Changes to an antibody Fv against a DUF4258 domain-containing protein

The starting design was an antibody Fv modelled against a DUF4258 domain-containing protein from unclassified Betaproteobacteria, possibly one domain of it. Nothing was measured: all structures and outcomes here are computed predictions.

Target: MEVAAMATYFTEHARARMQQRGISAAAIDMLLSYGRTSHDHHGGEIVFFDKAARERLAKQDPAAARLARTYAVLGSDGMVVTVGHRYRRIRH

Starting design: VH: EVQLVESGGGLVQPGGSLRLSCAASGFTFSDAYMHWVRQAPGKGLEWVAYINTYDGSTSYADSVKGRFTISADTSKNTAYLQMNSLRAEDTAVYYCARRLSGVIGALGYWGQGTLVTVSS VL: DIQMTQSPSSLSASVGDRVTITCRASQSLFSVLAWYQQKPGKAPKLLIYSADRLESGVPSRFSGSRSGTDFTLTISSLQPEDFATYYCQQYNFRSKWITFGQGTKVEIK

Structure prediction before any mutation:
């Protein structure tokens, strides 16, 4: 993906997070194509793979299974504001 | 049950104005993406606009930008389309639609439409 | 701007035939695609979202697929109630625009 195309879709913060966490633009494209959304409490939307989507990805492309915990946050202007990996369900 | 009921269509002269209403029930209206989609007689579907009722953000097709305004009144569970400077090419059935909850870009629920005719 | 080219514009088929309808997007980056069925005098009905995921209550003879910018709706064995017009629809996350294909009218011989 060209640098100009990255700036069209991702904030500087999101691009830094992508590089820091090893998340490609292609991974985010997959996430936006097949993911589900929920509102966060800050006016944005969180995009993530639900169980059915993760199962389809693993079946169609085992390498894509590594994307299962990837999420993105969309701002109200439609840009990807941040990205990350979900590490929930570990609370002791 | 989700229900969407459009009203406010009718005959209007070019350059005139009309306001459409979409009365909604069966879901949390204050957290929804509400859309208008139109269909000219014998033609295909054309998206017009949406509003995110949670934060009020909107998007418009280029063909209506500056002439149409989408809005919502959460106290009345109603979305509106204010149409100004109407043209003959705006003649269509106007559908109110709602995005499928938690699903990006898909319109899961539709009303039955209201006809707008723009003619001298 | 994203352009959606849907083909064919119409087709005639017999009950039991396999029917394939194609949409080509000018680009598909950061976009999602859905398919709708519309019968005369009625509102469209969502069939498929996220390119290949069946909406609740839609018969399993309907399926969707994607290859790059090419999107396909398949009816594996056409039934009399499938006589309708079908539309693809794309949503782009950055522009926030929704674009419909021009439609495919399926007529039963």
């Amino acid at each position: 993906m060209e640098v100009a195309a990255m700036a069209t879709y991702f904030t500087e913060h999101a691009r830094a997070r992508m590089q820091q966490r090893g998340i490609s633009a292609a991974a985010i494209d997959m996430l936006l194509s097949y993911g589900r959304t929920s509102h966060d409490h800050h006016g944005g939307e969180i995009v993530f793979f639900d169980k059915a989507a993760r199962e389809r990805l693993a079946k169609q492309d085992p390498a894509a299974a590594r994307l299962a915990r990837t999420y993105a946050v969309l701002g109200s202007d439609g840009m990807v504001v941040t990205v990350g990996h979900r590490y929930r369900r570990i609370r002791h | 049950e989700v229900q969407l009921v459009e009203s406010g269509g009718g005959l209007v002269q070019p350059g005139g104005s009309l306001r459409l209403s979409c009365a909604a029930s069966g879901f949390t209206f204050s957290d929804a993406y509400m859309h208008w989609v139109r269909q000219a007689p014998g033609k295909g579907l054309e998206w017009v606009a949406y509003i995110n009722t949670y934060d009020g953000s909107t998007s418009y097709a280029d063909s209506v930008k500056g002439r149409f305004t989408i809005s919502a009144d959460t106290s009345k569970n109603t979305a509106y389309l204010q149409m100004n400077s109407l043209r003959a090419e705006d003649t269509a059935v106007y559908y109110c639609a709602r995005r499928l909850s938690g699903v990006i870009g898909a319109l899961g629920y539709w009303g039955q439409g209201t006809l707008v005719t723009v003619s001298s | 701007d994203i352009q959606m080219t849907q083909s064919p514009s119409s087709l005639s088929a017999s009950v039991g035939d396999r029917v394939t309808i194609t949409c080509r997007a000018s680009q598909s980056l950061f976009s999602v695609l859905a398919w709708y069925q519309q019968k005369p005098g009625k509102a469209p009905k969502l069939l498929i979202y996220s390119a290949d995921r069946l909406e609740s209550g839609v018969p399993s003879r309907f399926s969707g697929s994607r290859s790059g910018t090419d999107f396909t709706l398949t009816i594996s064995s056409l039934q009399p109630e499938d006589f309708a017009t079908y539309y693809c629809q794309q949503y782009n996350f950055r522009s926030k625009w929704i674009t419909f294909g021009q439609g495919t009218k399926v007529e039963i011989k």

Binder residues are prefixed H: (heavy) or L: (light) and numbered sequentially along each chain; target residues have no prefix. The heavy chain lay against the target strands carrying Thr37, His39 and Glu45. The light chain covered the helical stretch from Ile28 to Ser33 and reached Thr8, Tyr9, Arg56 and the loop around Asp77. Each mutant was made from, and compared with, the best design so far, called the template.

1. Valine in place of L:Asp52, in CDR-L2, changed a residue that formed a salt bridge with Arg56. Against the template, the mutant roughly tied on predicted affinity. Valine packed against Tyr34 instead, which may have offset the lost charge pair.

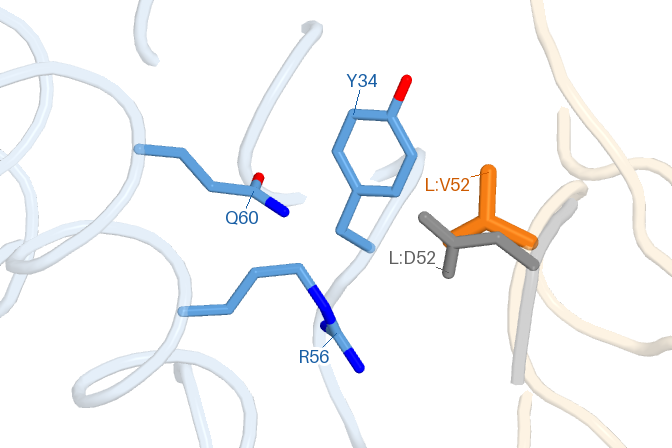
Valine in place of L:Asp52, with the old side chain gray, the new one orange and target residues Tyr34, Arg56 and Gln60 blue. Here and below, any dashes link polar atoms that lie close in one sampled model; some don't hold up in repeat predictions, and the text doesn't count them.

2. Proline in place of H:Gly102 altered CDR-H3 where its backbone hydrogen-bonded to that of Thr37. Predicted binding was much weaker than the template's. The mutant could not be placed reliably on the target. Proline lacks an amide hydrogen and restricts the backbone, and either could have disrupted the pairing.

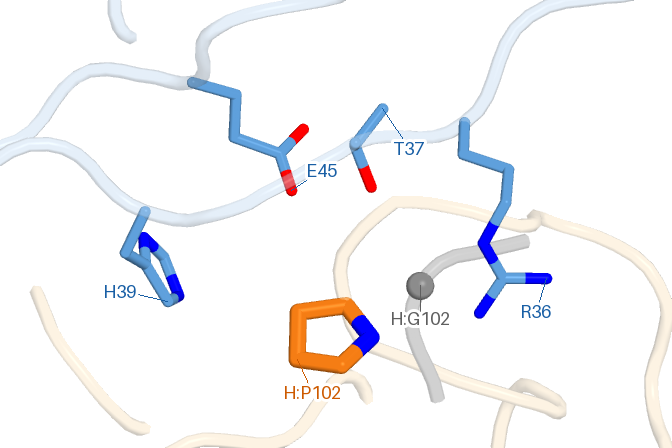
Proline in place of H:Gly102, laid onto the earlier pose, with Arg36, Thr37, His39 and Glu45.

3. Asparagine in place of H:Gly102 changed the same backbone partner of Thr37. Judged against the template, it improved predicted binding, and this mutant became the template. The backbone bond persisted, and H:Ile104 gained contact with Glu45. Asparagine tolerates many conformations otherwise typical of glycine, so it may have steadied the loop without spoiling its shape.

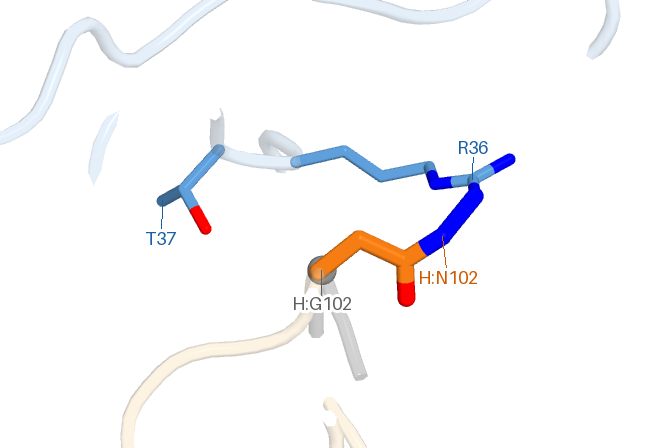
Asparagine in place of H:Gly102, with Arg36 and Thr37.

4. Histidine in place of H:Val103 enlarged a CDR-H3 residue that only grazed Thr37. Modelled binding was impaired. Histidine lay against Arg36, and H:Tyr54 reached His41. These added contacts did not explain the loss, though valine may have supported the loop's shape better.

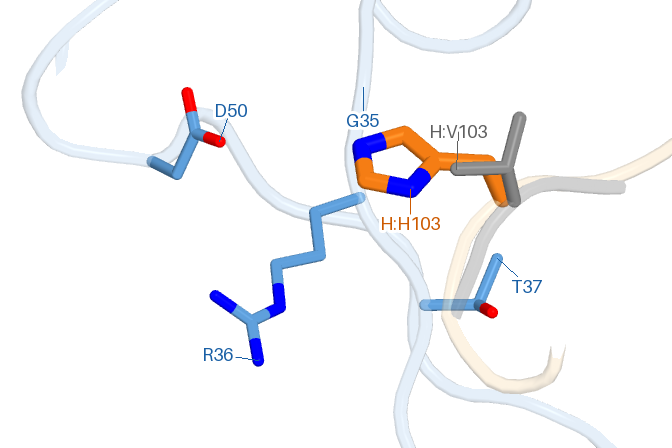
Histidine in place of H:Val103, with Gly35, Arg36, Thr37 and Asp50.

5. Glutamine in place of H:Arg99 neutralized the CDR-H3 residue that formed a salt bridge with Glu45. Of the two designs, the template was by far the better predicted binder. Glutamine made no lasting contact, while H:Tyr54 left Gly43 and H:Ile104 left Glu45. Gains elsewhere, including a salt bridge from L:Arg66 to Asp29, apparently could not replace the charge pairing.

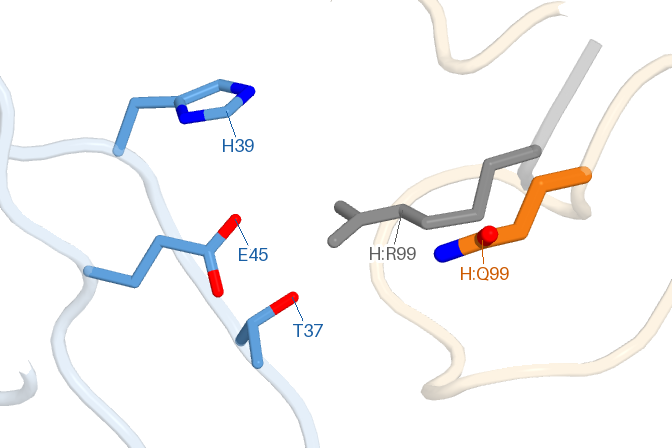
Glutamine in place of H:Arg99, with Thr37, His39 and Glu45.

6. Leucine in place of H:Asp31 changed a CDR-H1 residue that hydrogen-bonded to His39 and rested against it. The mutant lost to the template on predicted affinity. Leucine kept the packing without the hydrogen bond, and H:Tyr54 picked up His42. A bulkier, greasy side chain may have fitted poorly here, but the contacts did not settle the cause.

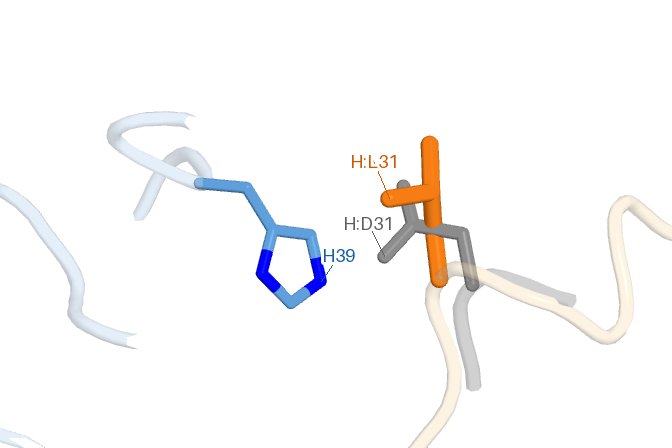
Leucine in place of H:Asp31, with His39.

7. Tyrosine in place of H:Arg99 put an aromatic ring where the salt bridge to Glu45 had been. Computed binding was weaker than the template's. Like glutamine, tyrosine found no stable partner, suggesting that the position needed a positive charge, though the contacts did not show why tyrosine cost less.

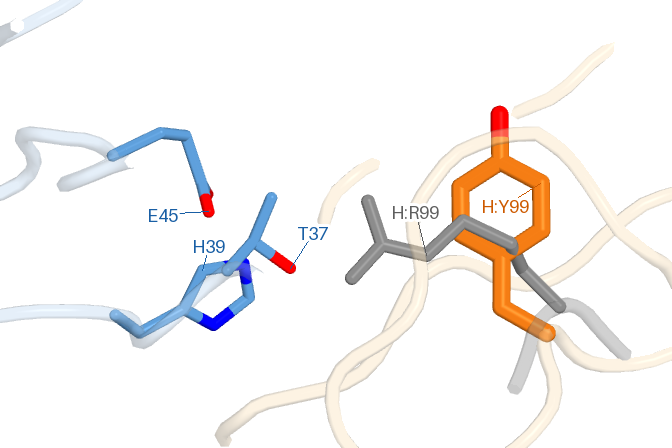
Tyrosine in place of H:Arg99, with Thr37, His39 and Glu45.

8. Leucine in place of L:Arg94 changed a CDR-L3 residue that hydrogen-bonded to the Thr8 backbone and packed against Thr8, Tyr9 and Met79. It made no appreciable difference to predicted binding. Leucine retained only Tyr9, while new hydrogen bonds joined H:Asp55 to Ser76 and L:Lys96 to the Asp77 backbone. These may have compensated, or arginine's nonpolar stem may have mattered more than its charge.

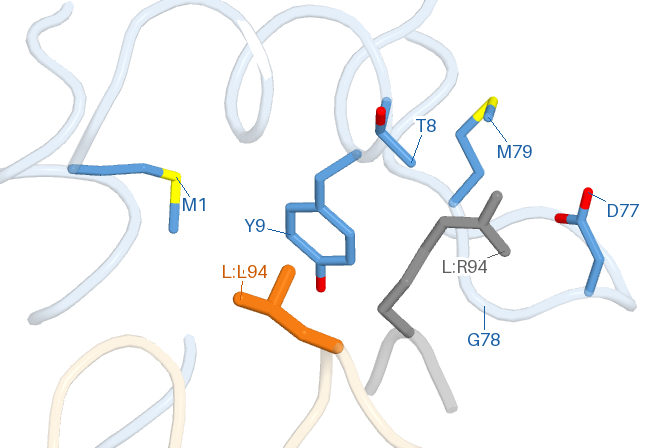
Leucine in place of L:Arg94, with Thr8, Tyr9 and Met79.

9. Arginine in place of L:Phe30 changed a CDR-L1 residue nestled among Met1, Tyr9, Phe10, Ile28, Asp29 and Leu32, with a backbone hydrogen bond to Asp29. Predicted binding was severely impaired. No dependable pose emerged, probably because this largely hydrophobic pocket suited an aromatic ring and could not accommodate a charge.

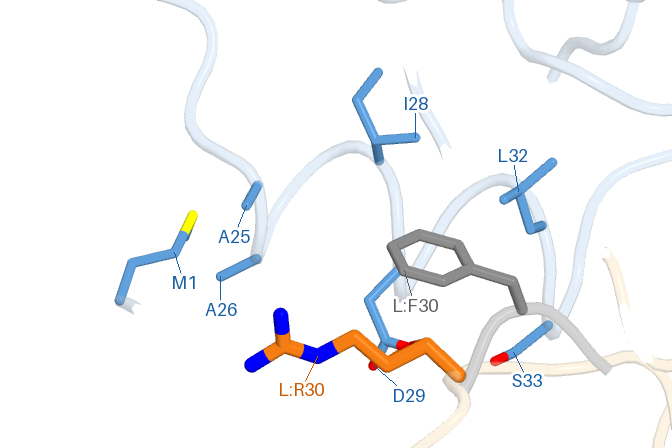
Arginine in place of L:Phe30, with Met1, Ile28, Asp29 and Leu32.

10. Arginine in place of H:Ile104 changed a CDR-H3 residue that packed against Thr37 and Glu45. The template was much the better binder in the prediction. Arginine lay against Thr37 and Val47 without forming a salt bridge to Glu45, and H:Tyr54 lost Gly43. Burying an unpaired charge on this strand surface was the likely cost.

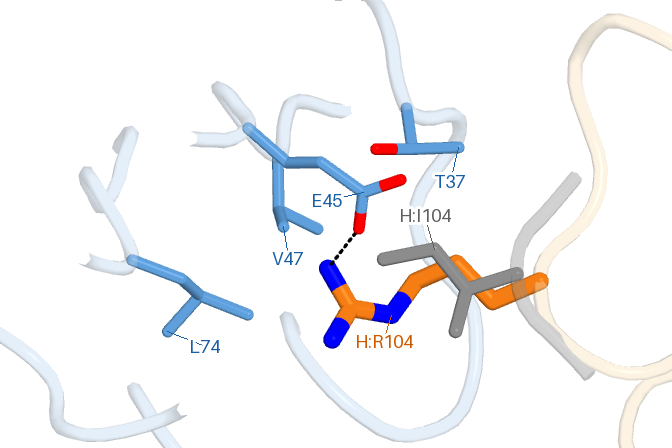
Arginine in place of H:Ile104, with Thr37, Glu45, Val47 and Leu74.

11. Serine in place of L:Phe93 shrank a CDR-L3 residue that packed against Leu32 and Leu74. Against the template, the mutant lost on modelled affinity. Serine only brushed Leu32, Asp77 and Gly78, and L:Val32 lost contact with Ser33. It was probably too small and polar to cover the leucines.

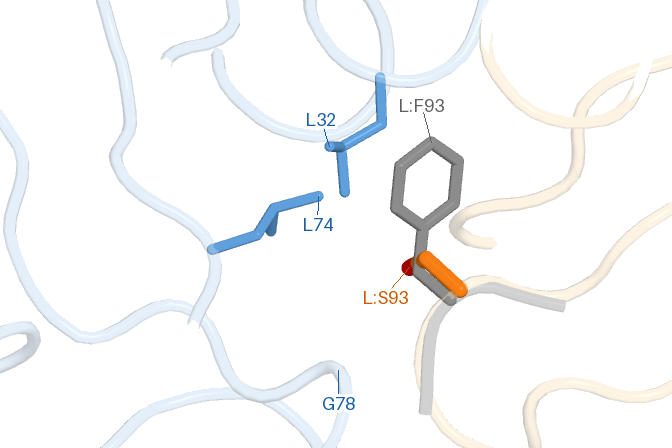
Serine in place of L:Phe93, with Leu32, Leu74 and Gly78.

12. Tyrosine in place of L:Gln27 changed a CDR-L1 residue that scarcely reached Tyr9. Predicted binding was on par with the template's. The new tyrosine hydrogen-bonded to Tyr9, but such a bond at the rim may gain little over bonding to water.

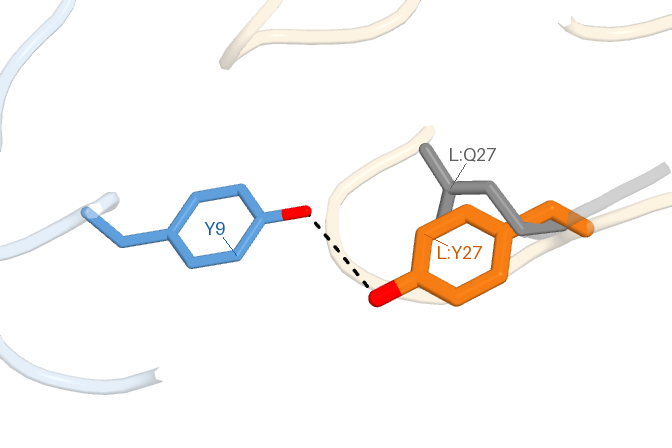
Tyrosine in place of L:Gln27, with Tyr9.

13. Proline in place of H:Asp31 removed the side chain that hydrogen-bonded to and packed against His39. It left computed binding about the same. Proline kept only the packing; H:Asp55 gained a hydrogen bond to Ser76, and L:Arg66 lost one to Ser33. The His39 bond thus seemed dispensable, and its absence alone was unlikely to explain the leucine result.

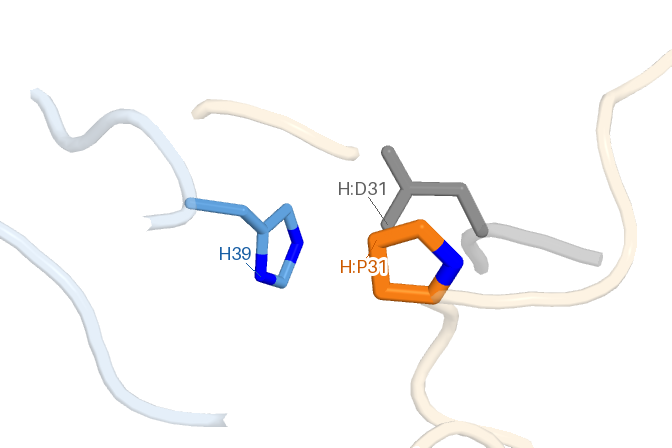
Proline in place of H:Asp31, with His39.

14. Threonine in place of H:Asp31 offered His39 a small, neutral partner where the aspartate had bonded to it. Predicted binding was essentially preserved. Threonine packed against His39 and made a backbone hydrogen bond to it. Across these mutants, compactness appeared to matter more than charge.

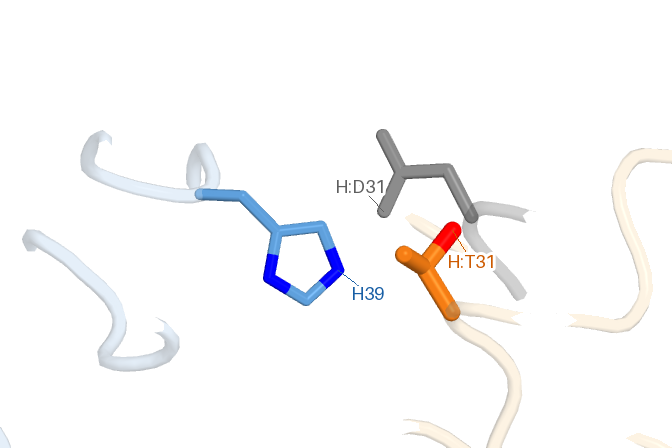
Threonine in place of H:Asp31, with His39.

15. Threonine in place of L:Arg94 shortened the residue that touched Thr8, Tyr9 and Met79. The template was the better predicted binder of the two. Threonine kept the bond to the Thr8 backbone and the packing against Thr8 and Tyr9, but lost Met79. Leucine had kept less and fared better, so the contacts did not explain this; a longer nonpolar segment may have helped.

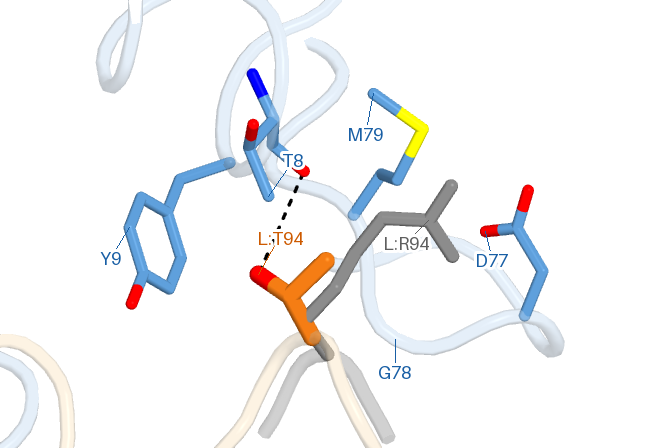
Threonine in place of L:Arg94, with Thr8, Tyr9 and Met79.

16. Leucine in place of H:Asn102 changed the residue whose backbone paired with Thr37. The mutant lost heavily to the template on predicted affinity. As with proline, its position on the target was uncertain. The loop may have needed a backbone conformation that glycine and asparagine adopt more readily.

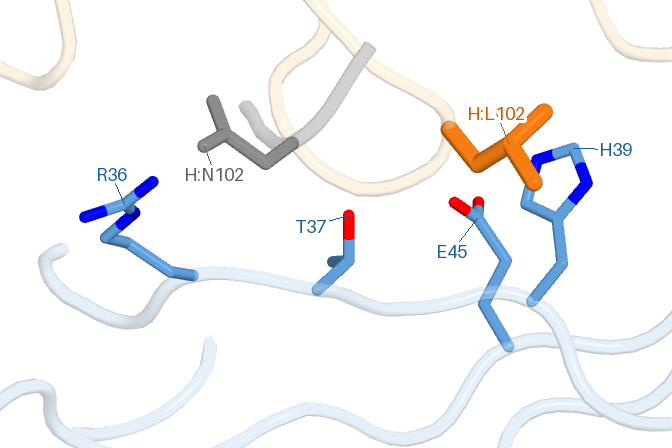
Leucine in place of H:Asn102, laid onto the earlier pose, with Arg36, Thr37, His39 and Glu45.

17. Arginine in place of L:Lys96 changed a CDR-L3 residue that hydrogen-bonded to the Ser76 backbone and packed against Asp77. Predicted binding was stronger than the template's, and the change was kept. Arginine gave up the hydrogen bond but lay against both Asp77 and Gly78. Its broad, flat end may have covered this loop better while retaining the positive charge.

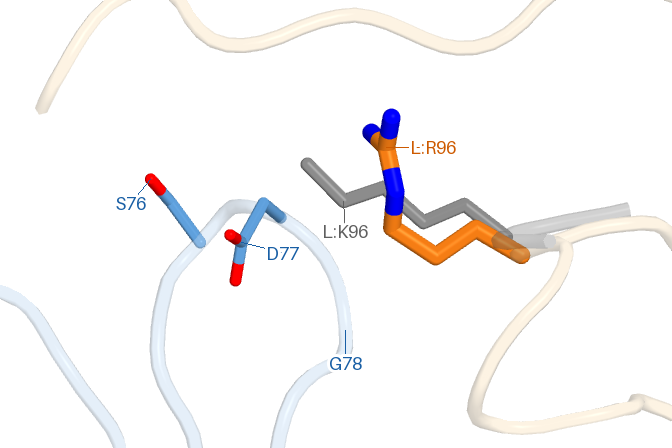
Arginine in place of L:Lys96, with Ser76, Asp77 and Gly78.

The best design carried asparagine in place of H:Gly102 and arginine in place of L:Lys96. It was predicted to bind better than the starting design, with moderate confidence in the modelled interface.

Final design: VH: EVQLVESGGGLVQPGGSLRLSCAASGFTFSDAYMHWVRQAPGKGLEWVAYINTYDGSTSYADSVKGRFTISADTSKNTAYLQMNSLRAEDTAVYYCARRLSNVIGALGYWGQGTLVTVSS VL: DIQMTQSPSSLSASVGDRVTITCRASQSLFSVLAWYQQKPGKAPKLLIYSADRLESGVPSRFSGSRSGTDFTLTISSLQPEDFATYYCQQYNFRSRWITFGQGTKVEIK

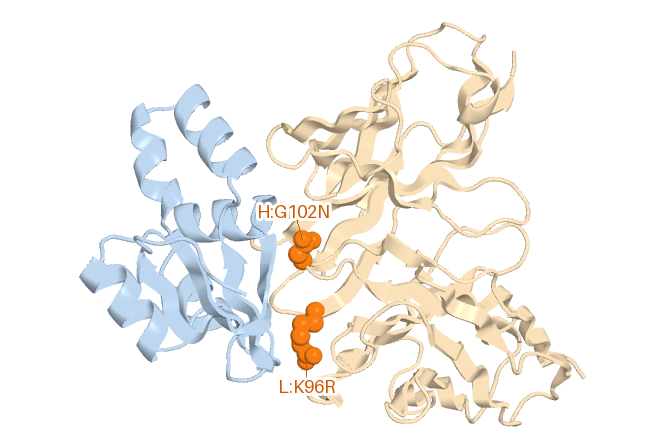
The final complex, with the target pale blue, the binder pale orange and side chains differing from the start as orange spheres.

For this target, the predictions favored hydrophobic packing from the light chain and a closely fitted CDR-H3. That meant phenylalanine at L:30 in the pocket around Phe10, Ile28 and Leu32, and phenylalanine at L:93 over Leu32 and Leu74. On the strands, they favored arginine at H:99 opposite Glu45, isoleucine at H:104, and asparagine, ahead of glycine, at H:102 for backbone pairing with Thr37. Arginine was preferred to lysine at L:96, beside Asp77.

There was more freedom at H:31, which accepted compact residues, and at L:27, L:52 and L:94, which accepted tyrosine, valine and leucine respectively. The predictions argued most strongly against arginine at L:30 or H:104, proline or leucine at H:102, and loss of the charge at H:99. They also disfavored leucine at H:31, histidine at H:103, serine at L:93 and threonine at L:94.